Side-chain recognition between a nanobody and a TGS domain-containing protein

The target is a TGS domain-containing protein from an unclassified member of the Parcubacteria group, and the sequence used may represent a single domain.

Target sequence: MGLVPDSALDVLIKKSYELLGLITFFTTGADETRAWTLKKGMTAPQAGGAIHSDFEKKFIKAEVINWQTLSEAGPPRLGEAGGFSQAKEKGLLRIEGKEYIIQDGDVIVIKHGV

Starting nanobody (VHH): QVQLQESGGGSVQPGGSLTLSCAASGYTDSIFAMGWFRQAPGKENEGVAAINLLFGSTTYADSVKGRFTISRDNAKDTVYLRMNSLKPEDTAIYYCASSHDINLYWEDFDYWGQGTQVTVSS

Backbone model:
Amino acid sequence: MGLVPDSALDVLIKKSYELLGLITFFTTGADETRAWTLKKGMTAPQAGGAIHSDFEKKFIKAEVINWQTLSEAGPPRLGEAGGFSQAKEKGLLRIEGKEYIIQDGDVIVIKHGV
Amino acid sequence: QVQLQESGGGSVQPGGSLTLSCAASGYTDSIFAMGWFRQAPGKENEGVAAINLLFGSTTYADSVKGRFTISRDNAKDTVYLRMNSLKPEDTAIYYCASSHDINLYWEDFDYWGQGTQVTVSS
């Protein structure tokens, strides 16, 4: 038990996400890690569009890793908020196209056209 | 065809202040981060300060934290580096750089200015 529990509130929040069909995905960098809420079933371009319209319009690919797998890849380096560079070096990133459905807990980098 | 124009470099005594500016032009709609790098004589290029243009979040090299501040204007096409309490060790060519990636990583800055000299000497 790491946190002071409020199990009734935690259950209500979890139930609300389930009822609304919501998932959480993340973006990370040297400056911060940010959480995003997305409707379940949305694609990688749509998740990009939630961040900025260019990411949907000019979508090329997504680099994807589950947050837990990322945390196990090693400590952050060279100003990263997480170990994304290490995960990339270890071949742990998945390259996903426009039909990929974003999963709860995905950490993503959207590569887009300029 | 992103173009970056630095200004504000010069010479100053130790303890002094300078503010660098960087104006971006061309295809700026795809710029999601801007920052400053520097190269001192005989040293490798190092990241100094950067700002995420969508979120406003910032990061700094440990050697400048508390002395340097990166900021942007409301148009987000211009960023500034306010440098206070300057030391001789801050002497370097300072480069403005930009990235089209939202994930701010020092190695992903793709477009660079020509640089501006900052000299701190007594």

Every structure and binding outcome described here comes from computation rather than experiment. Residues are numbered sequentially along each chain, not by an antibody scheme.

The starting design lays CDR3 against target strand residues T28, G29, V109, K111 and H112. CDR2 hydrogen-bonds to target loop residue D31 and rests on R34 and W36, while CDR1 meets target H52, F55 and the C-terminal residues. Both chains happen to have an F55. Each variant is made from, and compared with, the best design so far, called the template.

1. S57A removes a CDR2 hydroxyl from a serine that hydrogen-bonds to target D31 and lies against E32. Predicted binding is reduced, and no reliable pose emerges. Alanine cannot make the side-chain hydrogen bond, which suggests that a small donor is useful beside this acidic patch.

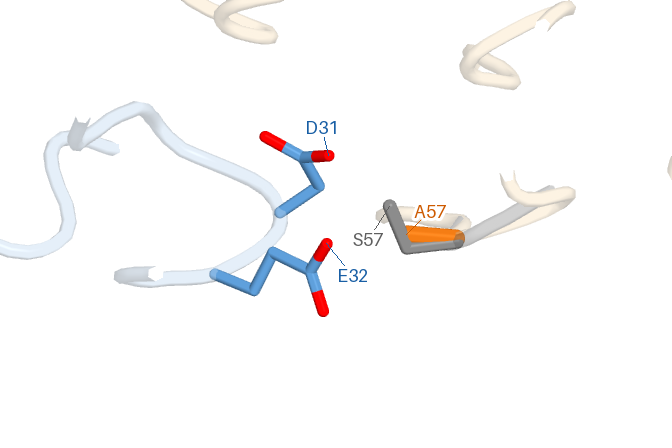
S57A is overlaid on the template's pose, with the old side chain in gray, the new one in orange, and target D31 and E32 in blue. Throughout, dashed lines are the polar contacts of just the one model drawn; the text counts only contacts that most of the models share.

2. L104Y changes a CDR3 leucine that touches target D31 and forms a main-chain hydrogen bond with A30. The modelled interface deteriorates, leaving the binder's placement uncertain. Tyrosine offers the same backbone groups, so the likelier difficulty is fitting its larger ring where the chains run so close.

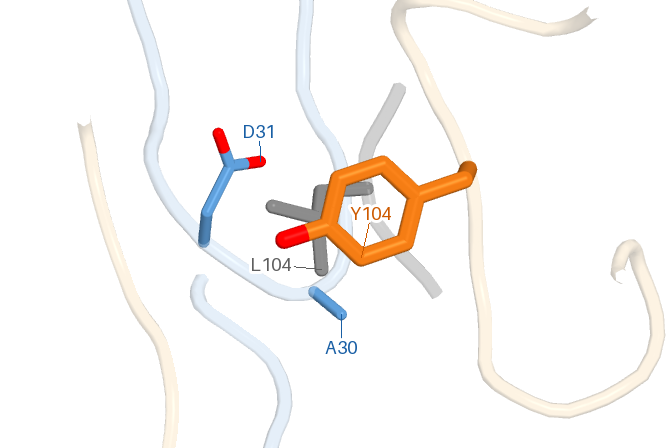
L104Y is shown beside target A30 and D31.

3. Y105N shortens a CDR3 residue that hydrogen-bonds to the backbone of target T28 and leans on G29 and E80. Computed binding goes down, and the new contacts cannot be assigned. Asparagine can still form hydrogen bonds, but probably cannot replace the reach and broad surface of the ring.

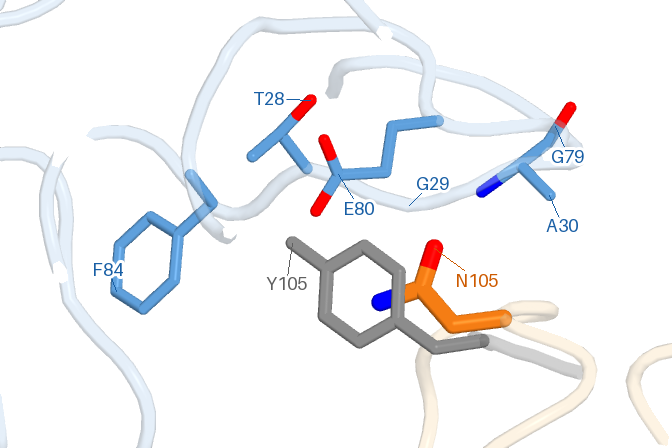
Y105N is laid onto the template's pose near target T28, G29, E80 and F84.

4. In L54M+N103K, the original leucine contacts target H52, while the asparagine bonds to the backbone of target T28 and touches V109. The pair comes out behind in the prediction, without a dependable pose. A long, charged lysine may be a poor substitute for a short amide that bonds to backbone, although the methionine could also be responsible.

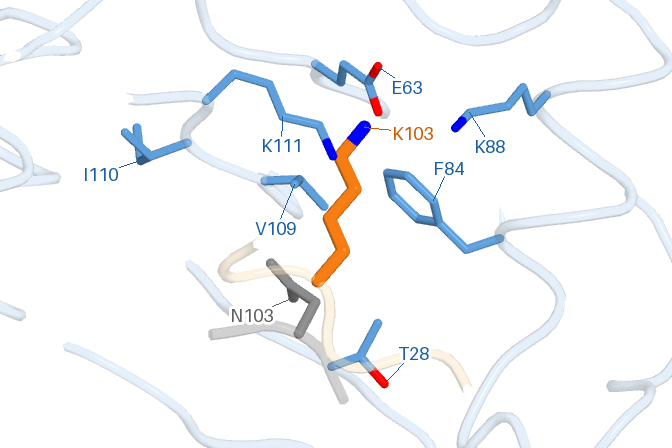
N103K is superimposed on the template's pose among target T28, V109, I110 and K111.

5. F32N+F55T exchanges two binder rings for small polar groups. F32 sits against target H52, F55 and H112, and binder F55 covers target R34 and W36. The change is expected to reduce affinity, and the complex is poorly defined. Lost aromatic packing is a plausible cause, but the cost cannot be divided between the sites.

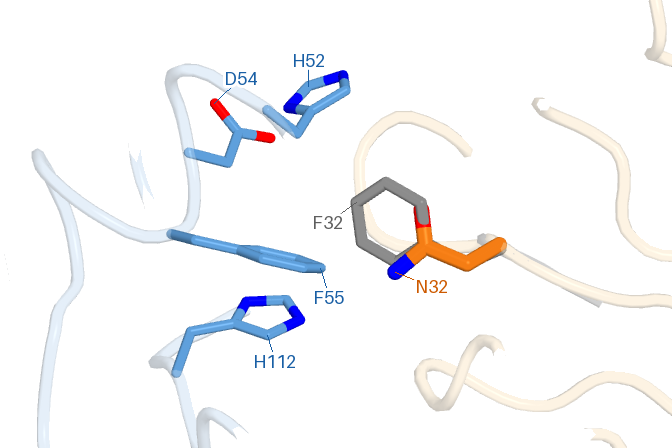
F32N appears on the template's pose with target H52, F55 and H112.

6. E107I replaces a CDR3 glutamate that hydrogen-bonds to S85 in a target helix. The modelled interface deteriorates, and no trustworthy arrangement is found. Isoleucine has no polar side-chain atom to offer the serine, which may account for the loss.

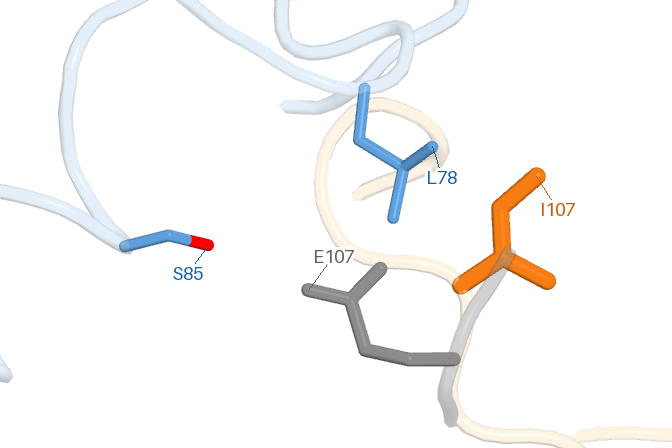
E107I is overlaid on the template's pose beside target L78 and S85.

7. T59V swaps a hydroxyl for a methyl group on a CDR2 residue resting against target A30. Predicted binding is essentially unchanged, so the starting design remains the template. Valine touches both A30 and D31 of the target, suggesting that a small branched shape is sufficient here.

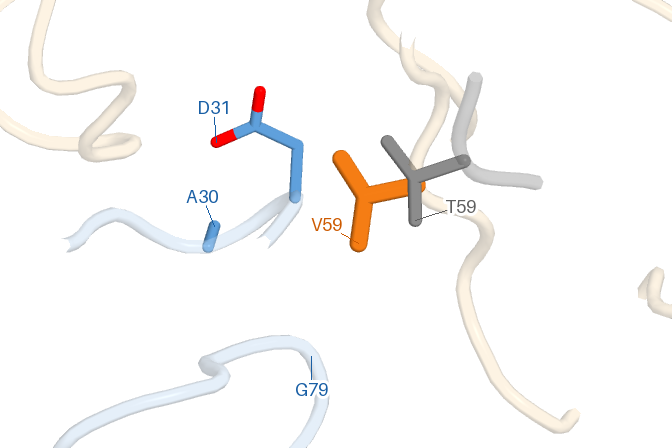
T59V is shown with target A30, D31 and G79.

8. H100S removes a CDR3 imidazole that lies against target H112 and V114; the residue's backbone also bonds to H112. Computed binding goes down, with no settled pose. Serine could in principle keep the backbone bond, so the ring itself probably contributes.

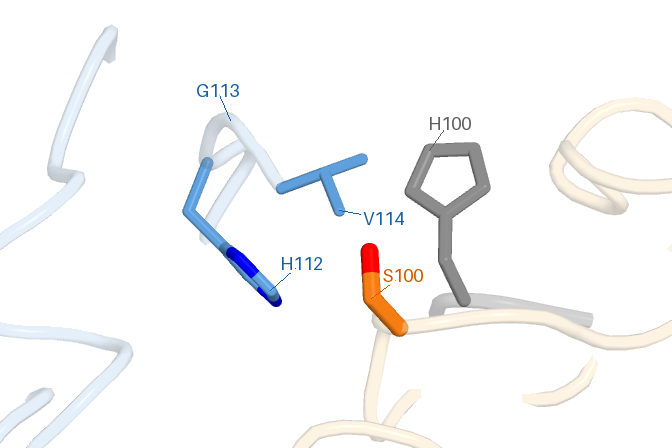
H100S is drawn next to target H112, G113 and V114.

9. I102V trims one carbon from a CDR3 side chain in contact with target F55. The modelled interface improves, and this variant becomes the template. Valine keeps the contact, while binder T59 now also reaches target D31. The smaller hydrophobic group may let the neighbouring loops sit closer to the target.

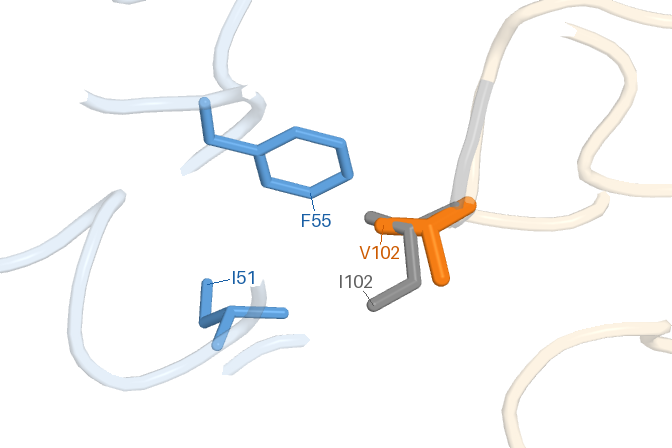
I102V is shown against target I51 and F55.

10. F55L puts an aliphatic side chain in place of the binder ring that covers target R34 and W36. Predicted binding is greatly reduced, and the binder cannot be placed reliably. Arginine and tryptophan both have flat faces suited to an aromatic partner, which leucine probably imitates poorly.

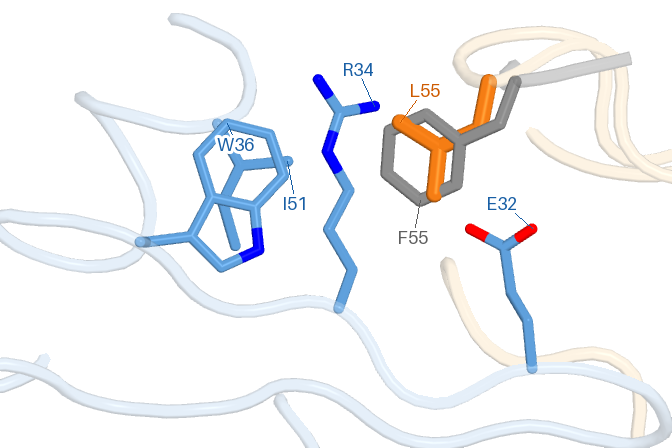
Binder substitution F55L is seen with target E32, R34, W36 and I51.

11. L54I+Y105F alters the leucine beside target H52 and the tyrosine that bonds to target T28 and contacts G29, E80 and F84. The variant comes out about level in the prediction and is not retained. I54 only grazes target H52, while F105 gives up the hydrogen bond and lies against target T28, G29, F84 and V109. Both substitutions may be neutral, or their effects may cancel.

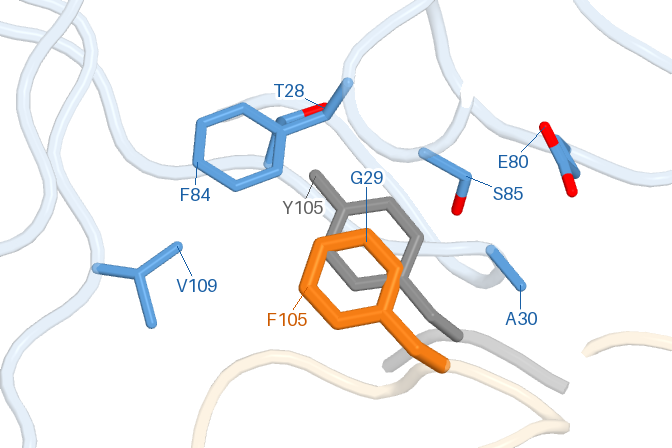
Y105F is drawn among target T28, G29, E80, F84 and V109.

12. F55Y adds a hydroxyl to the binder ring facing target R34 and W36. Computed binding goes down sharply, and no credible pose is available to explain why. An aromatic ring alone is apparently insufficient in this template, where the extra polar group may be hard to accommodate.

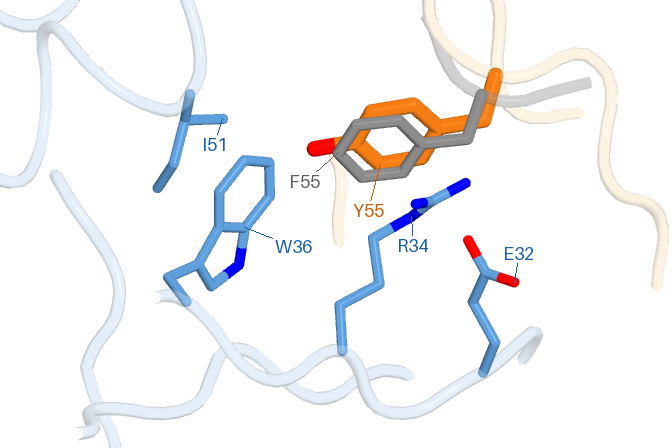
Binder substitution F55Y is shown near target E32, R34, W36 and I51.

13. D101Y replaces the CDR3 aspartate that forms a salt bridge with target K111. The variant falls far behind in the prediction, and its binding geometry is unresolved. A reasonable reading is that the charge pair is lost and, in this setting, the ring supplies nothing to make up for it.

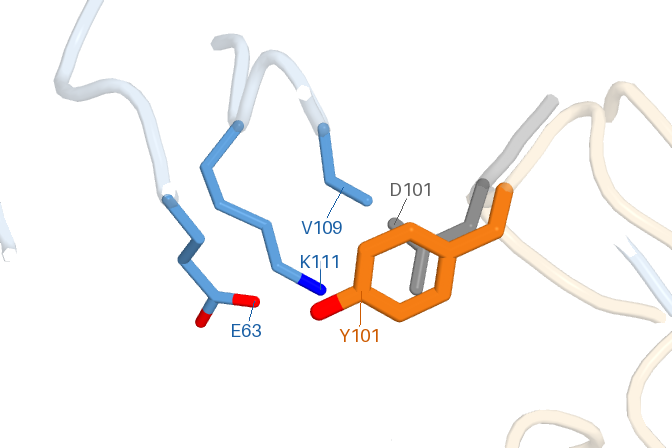
D101Y is laid onto the template's pose with target E63, V109 and K111.

14. F55Y+D101Y combines the last two substitutions, changing both the ring on target R34 and W36 and the partner of target K111. Predicted binding is improved, and the pair joins I102V in the template. Y55 keeps the phenylalanine's partners, and Y101 lies against target K111 and H112. Elsewhere, binder Y27 gains a hydrogen bond to target K58 and H100 gains one to the backbone of target H112, while S30 leaves target V114 and F32 leaves target H112. Since each substitution alone is strongly unfavorable, the benefit belongs to the combination. A small shift in seating may accommodate both rings, but the contacts do not establish why they need each other.

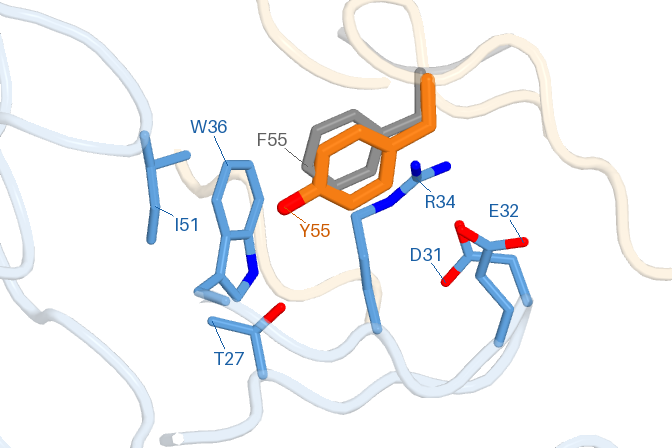
F55Y, from the paired variant, is shown with target D31, E32, R34 and W36.

15. T58S+Y105F changes a CDR2 threonine that only brushes target D31, together with the tyrosine that bonds to the backbone of target T28. The modelled interface improves, and both substitutions are carried forward. S58 remains marginal, while F105 preserves the ring's contacts with target T28, G29, F84 and V109. This largely nonpolar patch seems to need the ring more than the hydroxyl. Neither substitution is tested alone, however, and Y105F brings no net gain alongside L54I.

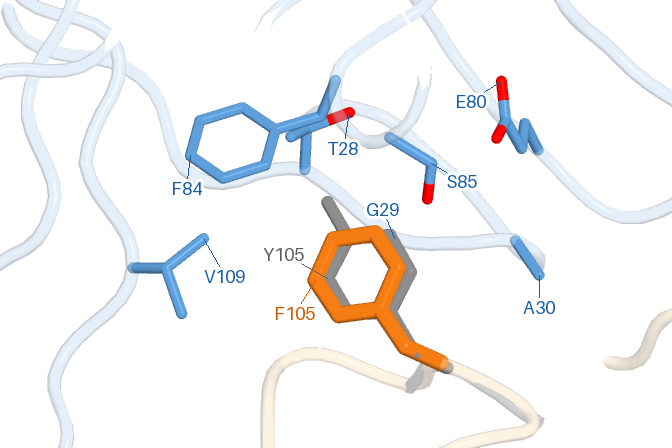
Y105F is seen beside target T28, G29, F84 and V109.

16. Y27L replaces a CDR1 tyrosine that has no consistent target contact in the current template. Computed binding stays about the same, and the template is kept. Leucine likewise finds no steady partner, although binder S57 gains a hydrogen bond to target E32. The earlier bond from Y27 to target K58 therefore appears dispensable.

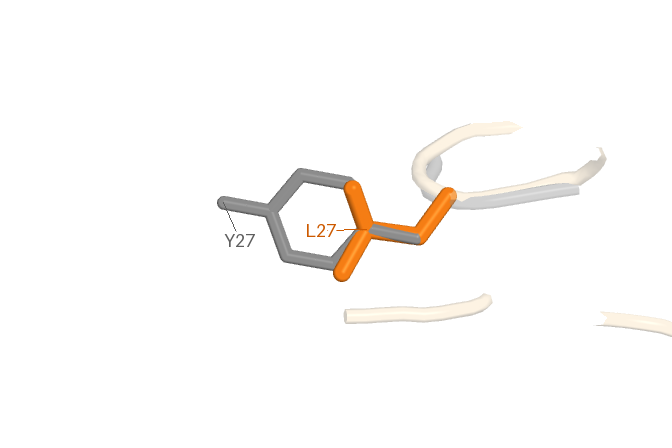
Y27L is shown with no target residue near enough to be drawn.

17. F105Y+D108A restores the hydroxyl on the ring facing target T28, G29, F84 and V109, and removes a CDR3 aspartate that now forms a salt bridge with target K111. The pair is expected to reduce affinity greatly, and it yields no convincing pose. With binder D101 already replaced, losing D108 may leave the lysine without a charged partner on the binder. A contribution from F105Y cannot be excluded.

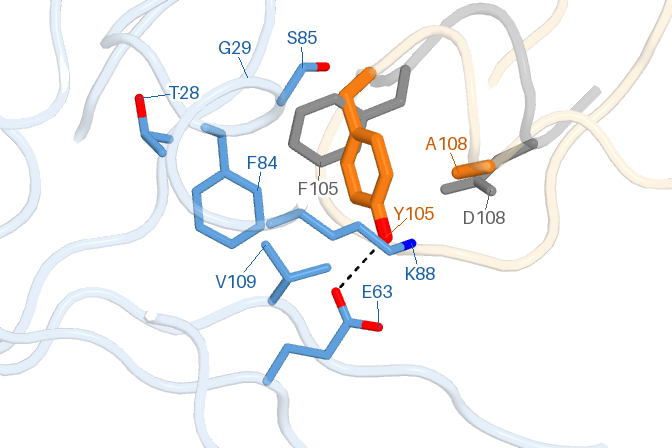
F105Y+D108A is drawn with target T28, G29, F84, K88 and V109.

18. S30D places a negative charge at a CDR1 position that scarcely reaches target V114. Predicted binding is reduced, so the template stands. Binder D30 forms a salt bridge with target K58 and L54 gains contact with target H52, neither of which explains the decline. The cost of stripping water from the carboxylate may outweigh a charge pair at the rim.

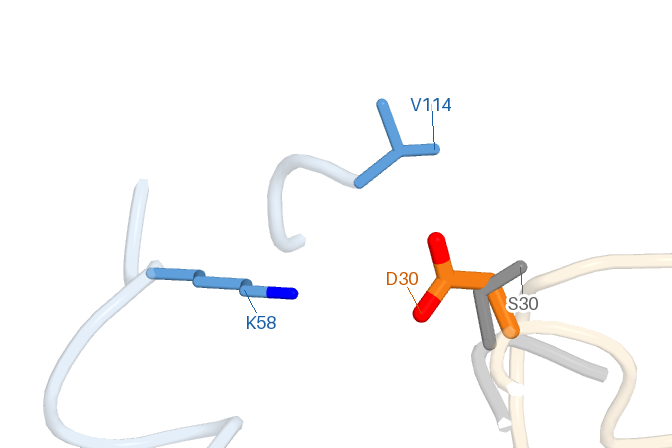
S30D is shown with target K58 and V114.

The best design overall is variant 15, which carries F55Y+T58S+D101Y+I102V+Y105F. It comes out far ahead of the starting design in the prediction, and its interface is modelled with moderate confidence.

Final sequence: QVQLQESGGGSVQPGGSLTLSCAASGYTDSIFAMGWFRQAPGKENEGVAAINLLYGSSTYADSVKGRFTISRDNAKDTVYLRMNSLKPEDTAIYYCASSHYVNLFWEDFDYWGQGTQVTVSS

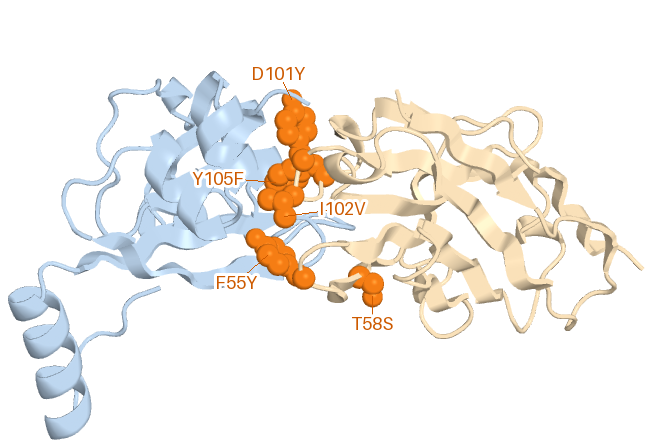
The whole final complex is shown with the target in pale blue, the binder in pale orange, and the side chains that differ from the start as orange spheres.

For this target, the predictions favor a CDR3 that combines hydrogen bonds to the target's backbone with well-fitted side chains. Binder H100 bonds to target H112, N103 to target T28 and I110, and the main chain of L104 to target A30. Around these, a compact valine at 102 suits target F55, and an aromatic ring at 105 suits the patch containing target F84 and V109. Target K111 receives both a ring, from Y101, and an acidic partner, D108.

Outside CDR3, the predictions favor aromatic residues at binder 32, against target H52 and F55, and at binder 55, against target R34 and W36. Small hydrogen-bond donors, N52 and S57, meet target D31, whereas binder positions 27 and 59 tolerate the hydrophobic replacements tried. The changes to avoid are exchanging interface rings for smaller nonaromatic groups, putting tyrosine at 104 or aspartate at 30, removing the polar groups at 57 or 107, and probably leaving target K111 without an acid. Tyrosines at 55 and 101 are favored only together, so judging either one alone would miss their predicted benefit.